Client: How does a nanobody grip a site made largely of β-strands, where backbone groups need hydrogen-bond partners and greasy side chains need cover from water? My target is the RNA-binding protein Hfq from Armatimonadota.

Target sequence: MNKGQASIQDVFLNQVRKDNVPVTIYLITGVQLKGFIKGFDAFTIVLDSPGKPTQIVYKHALASVVPARPISLRPEARQPGAEETLGEAAGEGPEAERDE

Starting nanobody: EVQLLESGGGEVQPGGSLRLSCAASGFTFSLPILSWYRQAPGKQREWVSTILLLGVALYAESVKGRFTISRDNAKNTLYLQMSSLRAEDTAVYYCAAVGREEPVVIVSDPRYFDYWGQGTLVTVKP

Consultant: The starting design addresses both needs. Its CDR3 pairs backbone to backbone with target Ile56 and Tyr58, while nonpolar side chains from the CDRs cover those residues. All structures here are predicted, and every outcome is computed from them rather than measured. Numbering runs sequentially along each chain, without an antibody scheme, and each mutant is compared with the parent, the best design so far.

Client: What does Leu52Ala in CDR2 do?

Consultant: Predicted affinity falls sharply. The parent's Leu52 rests against target Ile56, whereas the alanine mutant has no reliable placement on Hfq. A methyl group is probably too short to cover that hydrophobic side chain.

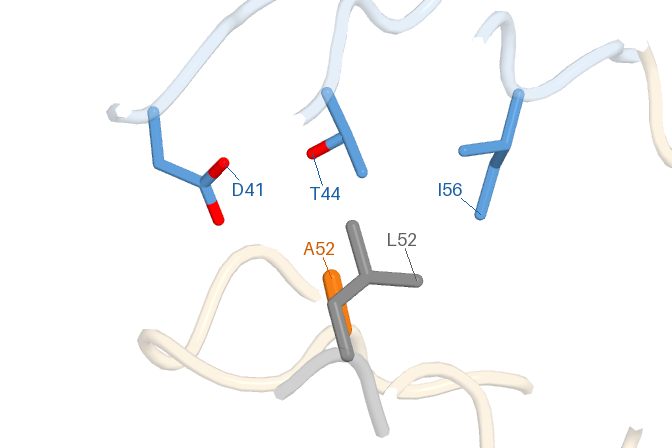
Leu52Ala beside target Asp41, Thr44 and Ile56, with the old side chain gray, the new one orange and target residues blue. These views use one predicted model apiece and draw its polar contacts as dashes; the description keeps to bonds found in a majority of the models.

Client: And Ile33Trp+Glu102Asp, in CDR1 and CDR3?

Consultant: The pair is strongly disfavored by the calculation. Binder Ile33 lies against target Ile56 and Tyr58, while Glu102 only grazes that tyrosine. The mutant's binding geometry is uncertain. The bulky indole may not fit where isoleucine does, but its effect cannot be separated from that of the shorter acid.

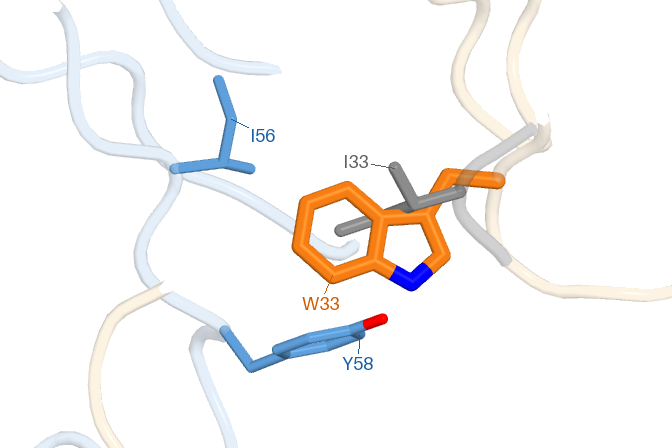
Ile33Trp, laid onto the parent's pose, with target Ile56 and Tyr58.

Client: How does Leu52His fare?

Consultant: It is much less likely to bind, by the model. Leucine's contact with target Ile56 gives way to a complex with no dependable arrangement. Histidine has bulk but is flat and polar, so together with alanine it suggests a need for both reach and aliphatic character.

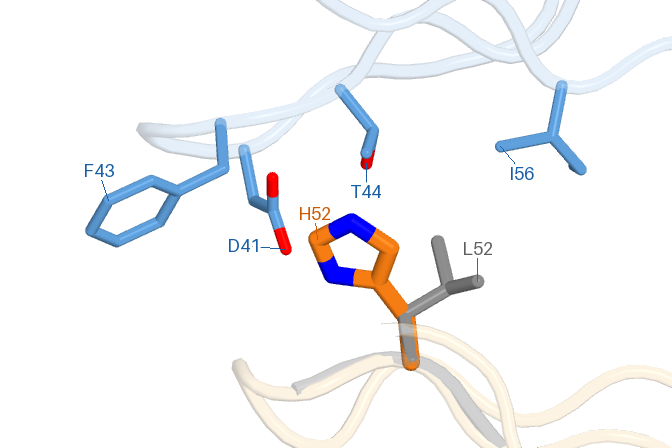
Leu52His, superimposed on the parent's pose, with target Asp41, Phe43, Thr44 and Ile56.

Client: What about Leu58Val in CDR2?

Consultant: The modelled interface improves, and this mutant becomes the parent. Leucine only brushes target Thr54 and Ile56, whereas valine settles against target Val46. Target Asp41 also gains a contact with binder Leu52 and a hydrogen bond from the backbone of binder Leu54. The shorter side chain may let CDR2 sit closer.

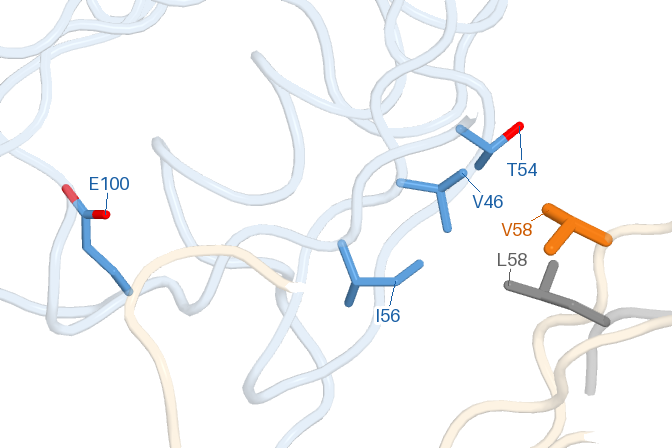
Leu58Val with target Val46, Thr54 and Ile56.

Client: What happens with Ile33Tyr?

Consultant: The predicted effect is strongly negative. Tyrosine keeps the contact with target Ile56 and reaches Thr44, but gives up isoleucine's contact with target Tyr58. As the tryptophan-containing mutant also suggests, this space seems to suit a compact branched chain better than an aromatic ring.

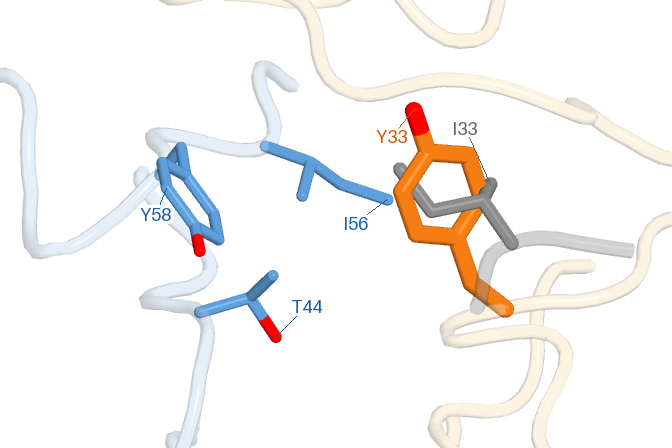
Ile33Tyr with target Thr44, Ile56 and Tyr58.

Client: And Val107Ile in CDR3?

Consultant: Predicted affinity falls. Both residues hydrogen-bond through their backbone to that of target Thr54, and both lie against Thr54 and Ile56. The contacts do not explain the drop, though the extra carbon may be awkward in a snug space.

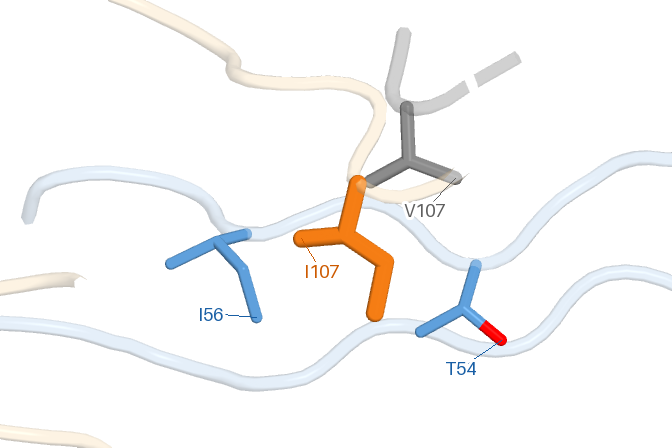
Val107Ile with target Thr54 and Ile56.

Client: What does Glu102Pro do in the same loop?

Consultant: Predicted affinity rises, so the proline is carried forward. Either residue merely skims target Tyr58, but the neighboring binder Pro103 now meets target Ala61. Proline restricts the backbone and may hold this stretch in a shape suited to pairing with the target strand.

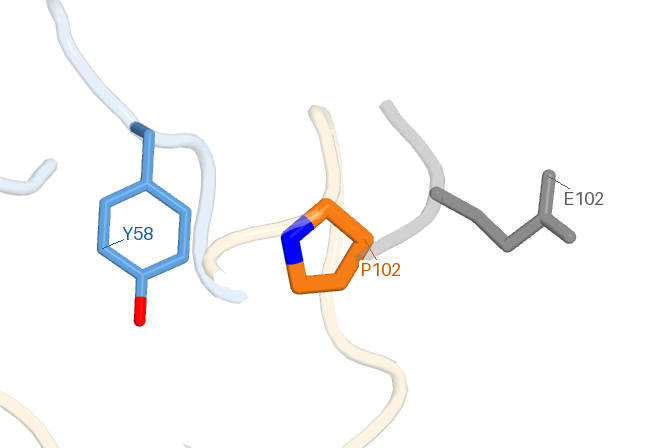
Glu102Pro with target Tyr58.

Client: And next door, Glu101Pro?

Consultant: That replacement is disfavored by the calculation. Proline leans on target Tyr58 as glutamate does, but binder Pro32 loses its contact with the ring. In this parent, an added constraint in CDR3 may disturb how CDR1 sits.

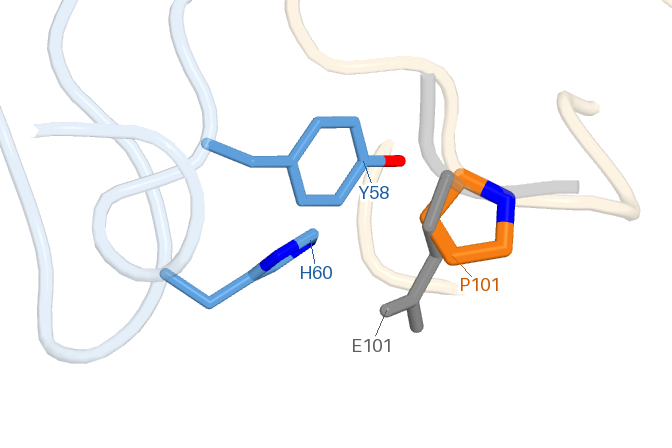
Glu101Pro with target Tyr58 and His60.

Client: How about Val56Ile in the binder's CDR2?

Consultant: Predicted affinity is about the same, and valine stays. It makes only glancing contact with target Gly39, Phe40 and Val46, while isoleucine presses more fully on Gly39 and Phe40. Closer contact here brings no evident benefit.

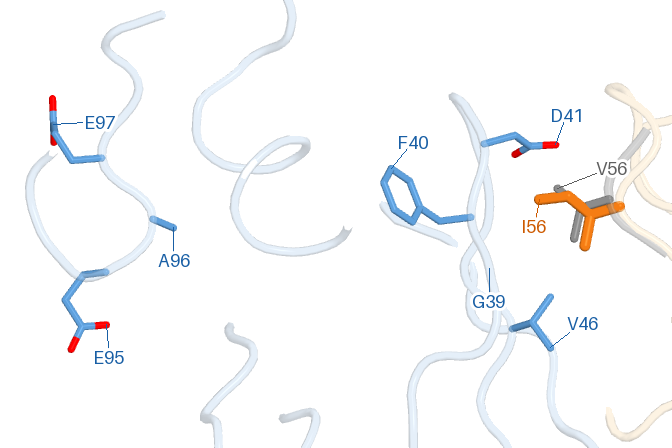
Val56Ile with target Gly39, Phe40, Asp41 and Val46.

Client: What follows from Pro32Tyr in CDR1?

Consultant: The modelled interface deteriorates badly. Proline sits against target Tyr58, while the new tyrosine finds no lasting contact with Hfq. Proline rings often pack well on aromatic rings, and the replacement probably sacrifices that fit along with some control of loop shape.

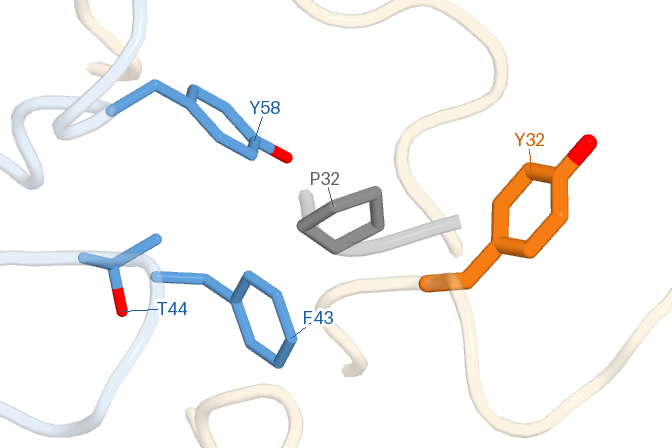
Pro32Tyr with target Phe43, Thr44 and Tyr58.

Client: What about Leu31Pro+Leu54Gly, in CDR1 and CDR2?

Consultant: The predicted effect is positive, and both replacements enter the parent. Binder position 31 has no stable contact before or after. Gly54 gives up leucine's packing against target Asp41 but keeps the backbone hydrogen bond to it, and binder Leu52 gains target Thr44. Glycine might ease the CDR2 turn, or proline might steady CDR1, but neither can be credited alone.

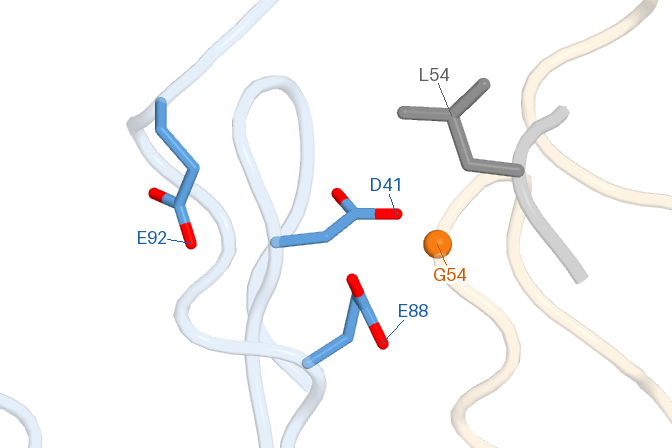
Leu54Gly with target Asp41, Glu88 and Glu92.

Client: And Ser30Pro+Glu101Pro?

Consultant: The predicted effect is neutral, so the parent stands. Neither serine nor proline at position 30 in CDR1 engages the target consistently. Pro101 retains the contact with target Tyr58 but lacks the hydrogen bond that Glu101 makes to target His60 in this parent.

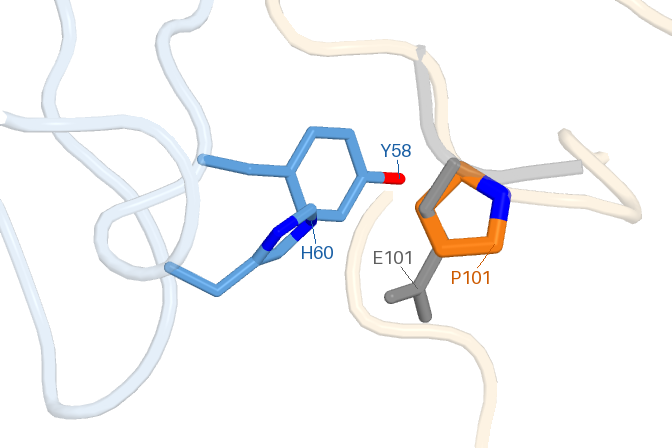
Glu101Pro, from the double mutant, with target Tyr58 and His60.

Client: How does Pro102Tyr compare?

Consultant: It is less likely to bind, by the model. Old and new residues both scarcely reach target Tyr58, and the losses lie elsewhere: binder Ile33 and Leu52 leave target Thr44, and binder Glu101 stops packing against Tyr58. That fits the idea that Pro102 acts through loop shape.

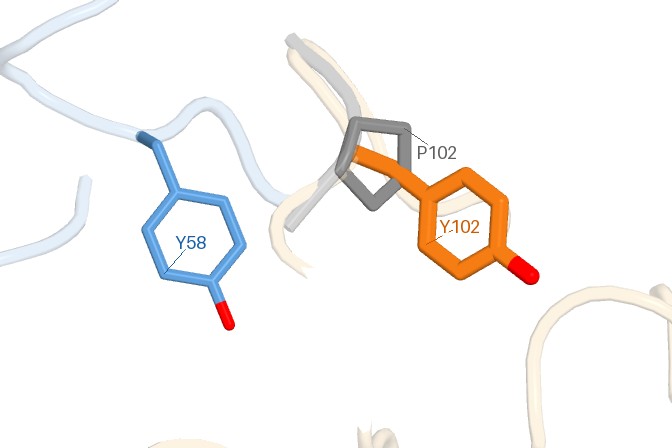
Pro102Tyr with target Tyr58.

Client: What does Val107Asn do?

Consultant: Predicted affinity drops steeply. Valine pairs with the backbone of target Thr54 and covers Thr54 and Ile56, but the mutant cannot be placed with confidence. Asparagine could in principle make the same backbone bond, so the likely trouble is a polar amide against a hydrophobic surface, perhaps with a weaker preference for strand geometry.

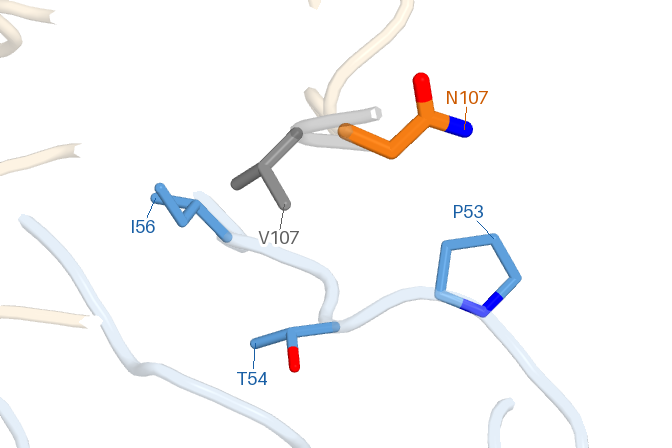
Val107Asn with target Pro53, Thr54 and Ile56.

Client: And Gly54Phe+Val107Thr?

Consultant: The calculation heavily disfavors it. The parent has Gly54 bonded to target Asp41 and Val107 against target Thr54 and Ile56, while the mutant yields no trustworthy complex. Threonine keeps valine's shape but swaps a methyl for a hydroxyl, and phenylalanine adds bulk while limiting backbone freedom. Either or both could be responsible.

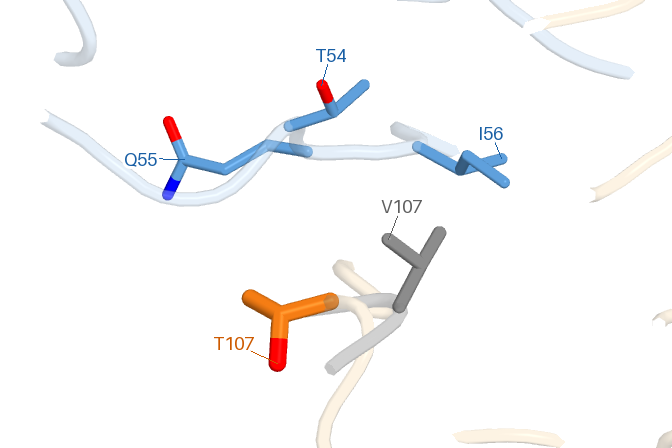
Val107Thr with target Thr54, Gln55 and Ile56.

Client: What of Gly54Tyr+Pro102Leu?

Consultant: There is a large negative predicted effect. Tyr54 keeps the backbone bond to target Asp41 and adds packing there, and Leu102 lightly touches target His60 as well as Tyr58. However, binder Pro32, Leu52 and Pro103 lose target Tyr58, Thr44 and Ala61, respectively. Removing a glycine and a proline together plausibly reshapes the loops, though the share of each is unknown.

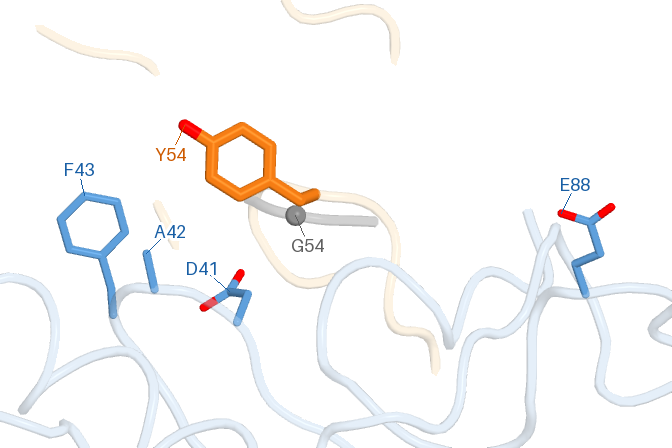
Gly54Tyr with target Asp41, Ala42, Phe43 and Glu88.

Client: What does Glu101Pro do alone in the current parent?

Consultant: Predicted affinity is essentially unchanged, and glutamate is kept. Contact with target Tyr58 persists, while the hydrogen bond to target His60 goes, as does binder Leu52's contact with target Thr44. That bond therefore seems dispensable. Since the same replacement is disfavored in an earlier parent, its cost appears to depend on the surrounding loops.

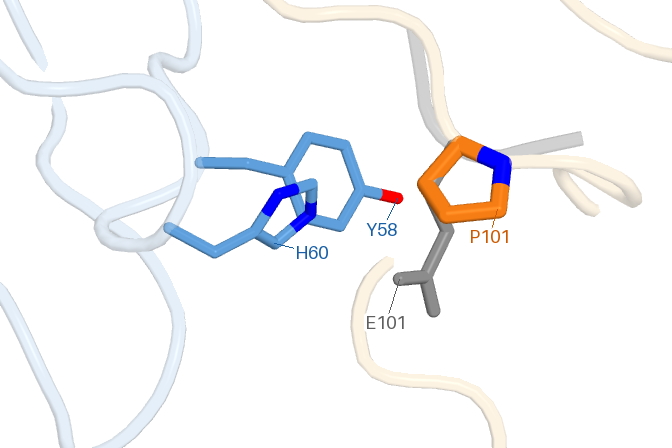
Glu101Pro as a single replacement, with target Tyr58 and His60.

Client: How about Phe29Asp+Val105Tyr, in CDR1 and CDR3?

Consultant: This mutant is far less likely to bind, by the model. Tyr105 preserves valine's backbone pairing with target Ile56 and adds contact with target Tyr58, but binder Pro32 loses that ring, and binder Ile33 and Leu52 lose target Thr44. Position 29 has no regular target contact in either form. Tyrosine may crowd CDR1, or aspartate may upset that loop's internal packing.

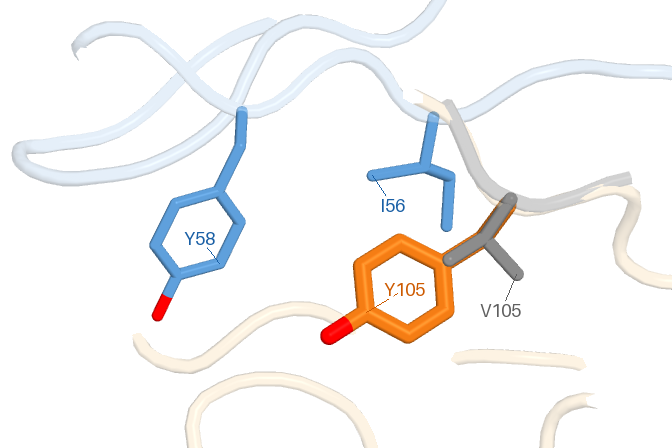
Val105Tyr with target Ile56 and Tyr58.

Client: And Val105His?

Consultant: The modelled interface deteriorates markedly. The backbone bond to target Ile56 survives, yet binder Ile33 and Leu52 again part from target Thr44. Both mutants at this position are consistent with a small, β-branched residue supporting the strand and leaving room for the other loops better than a ring does.

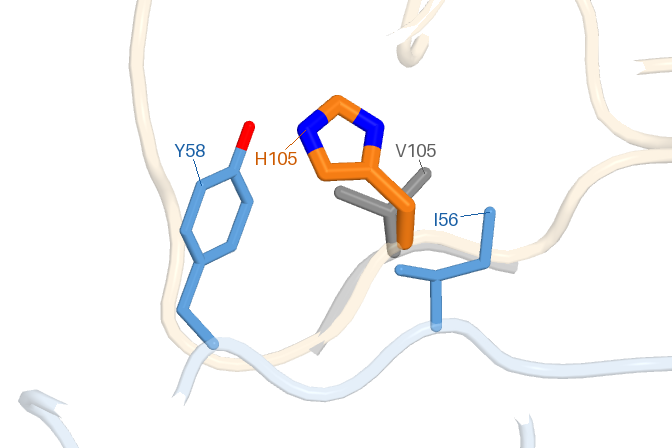
Val105His with target Ile56 and Tyr58.

Client: Which design ranks highest overall?

Consultant: The one carrying Leu31Pro+Leu54Gly+Leu58Val+Glu102Pro. The calculation favors it by a wide margin over the start, and its interface is predicted with confidence.

Its sequence: EVQLLESGGGEVQPGGSLRLSCAASGFTFSPPILSWYRQAPGKQREWVSTILLGGVAVYAESVKGRFTISRDNAKNTLYLQMSSLRAEDTAVYYCAAVGREPPVVIVSDPRYFDYWGQGTLVTVKP

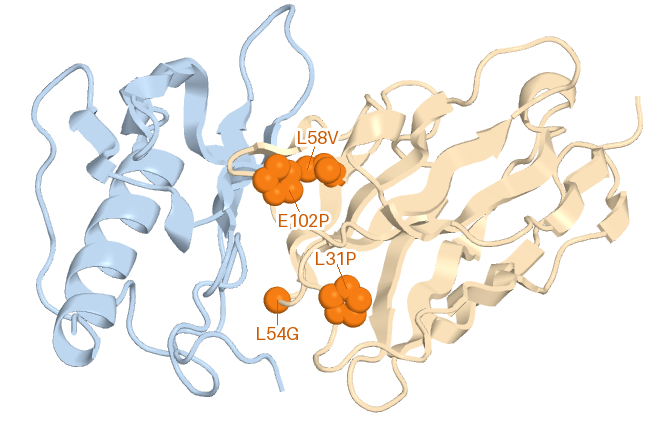
The whole final complex, with Hfq pale blue, the nanobody pale orange and the side chains that differ from the start as orange spheres.

Client: So what does this target want from a binder?

Consultant: The predictions favor a CDR3 that lies alongside the target strand, with binder Pro103, Val105 and Val107 bonding to the backbones of target Tyr58, Ile56 and Thr54. Between them, binder Val104 covers target Leu33 and Gln55, and binder Ile106 meets target Pro53. Around target Ile56 and Tyr58, the preference is for closely fitted nonpolar side chains: binder Pro32, Ile33, Leu52 and Val107.

In CDR2, the favored design offers target Asp41 the backbone of Leu53 and Gly54, although the glycine's benefit is seen only together with Pro31. Valine is preferred to leucine at binder position 58, and proline is preferred at 102, probably for how they seat the loops. Binder positions 30, 56 and, depending on the parent, 101 tolerate the replacements tried.

The predictions argue against aromatic rings at binder positions 32, 33, 102 and 105, a short or polar residue at 52, and a larger or more polar one at 107. A bigger side chain that gains a contact of its own can cost its neighbors theirs, so each replacement is best judged across the whole interface.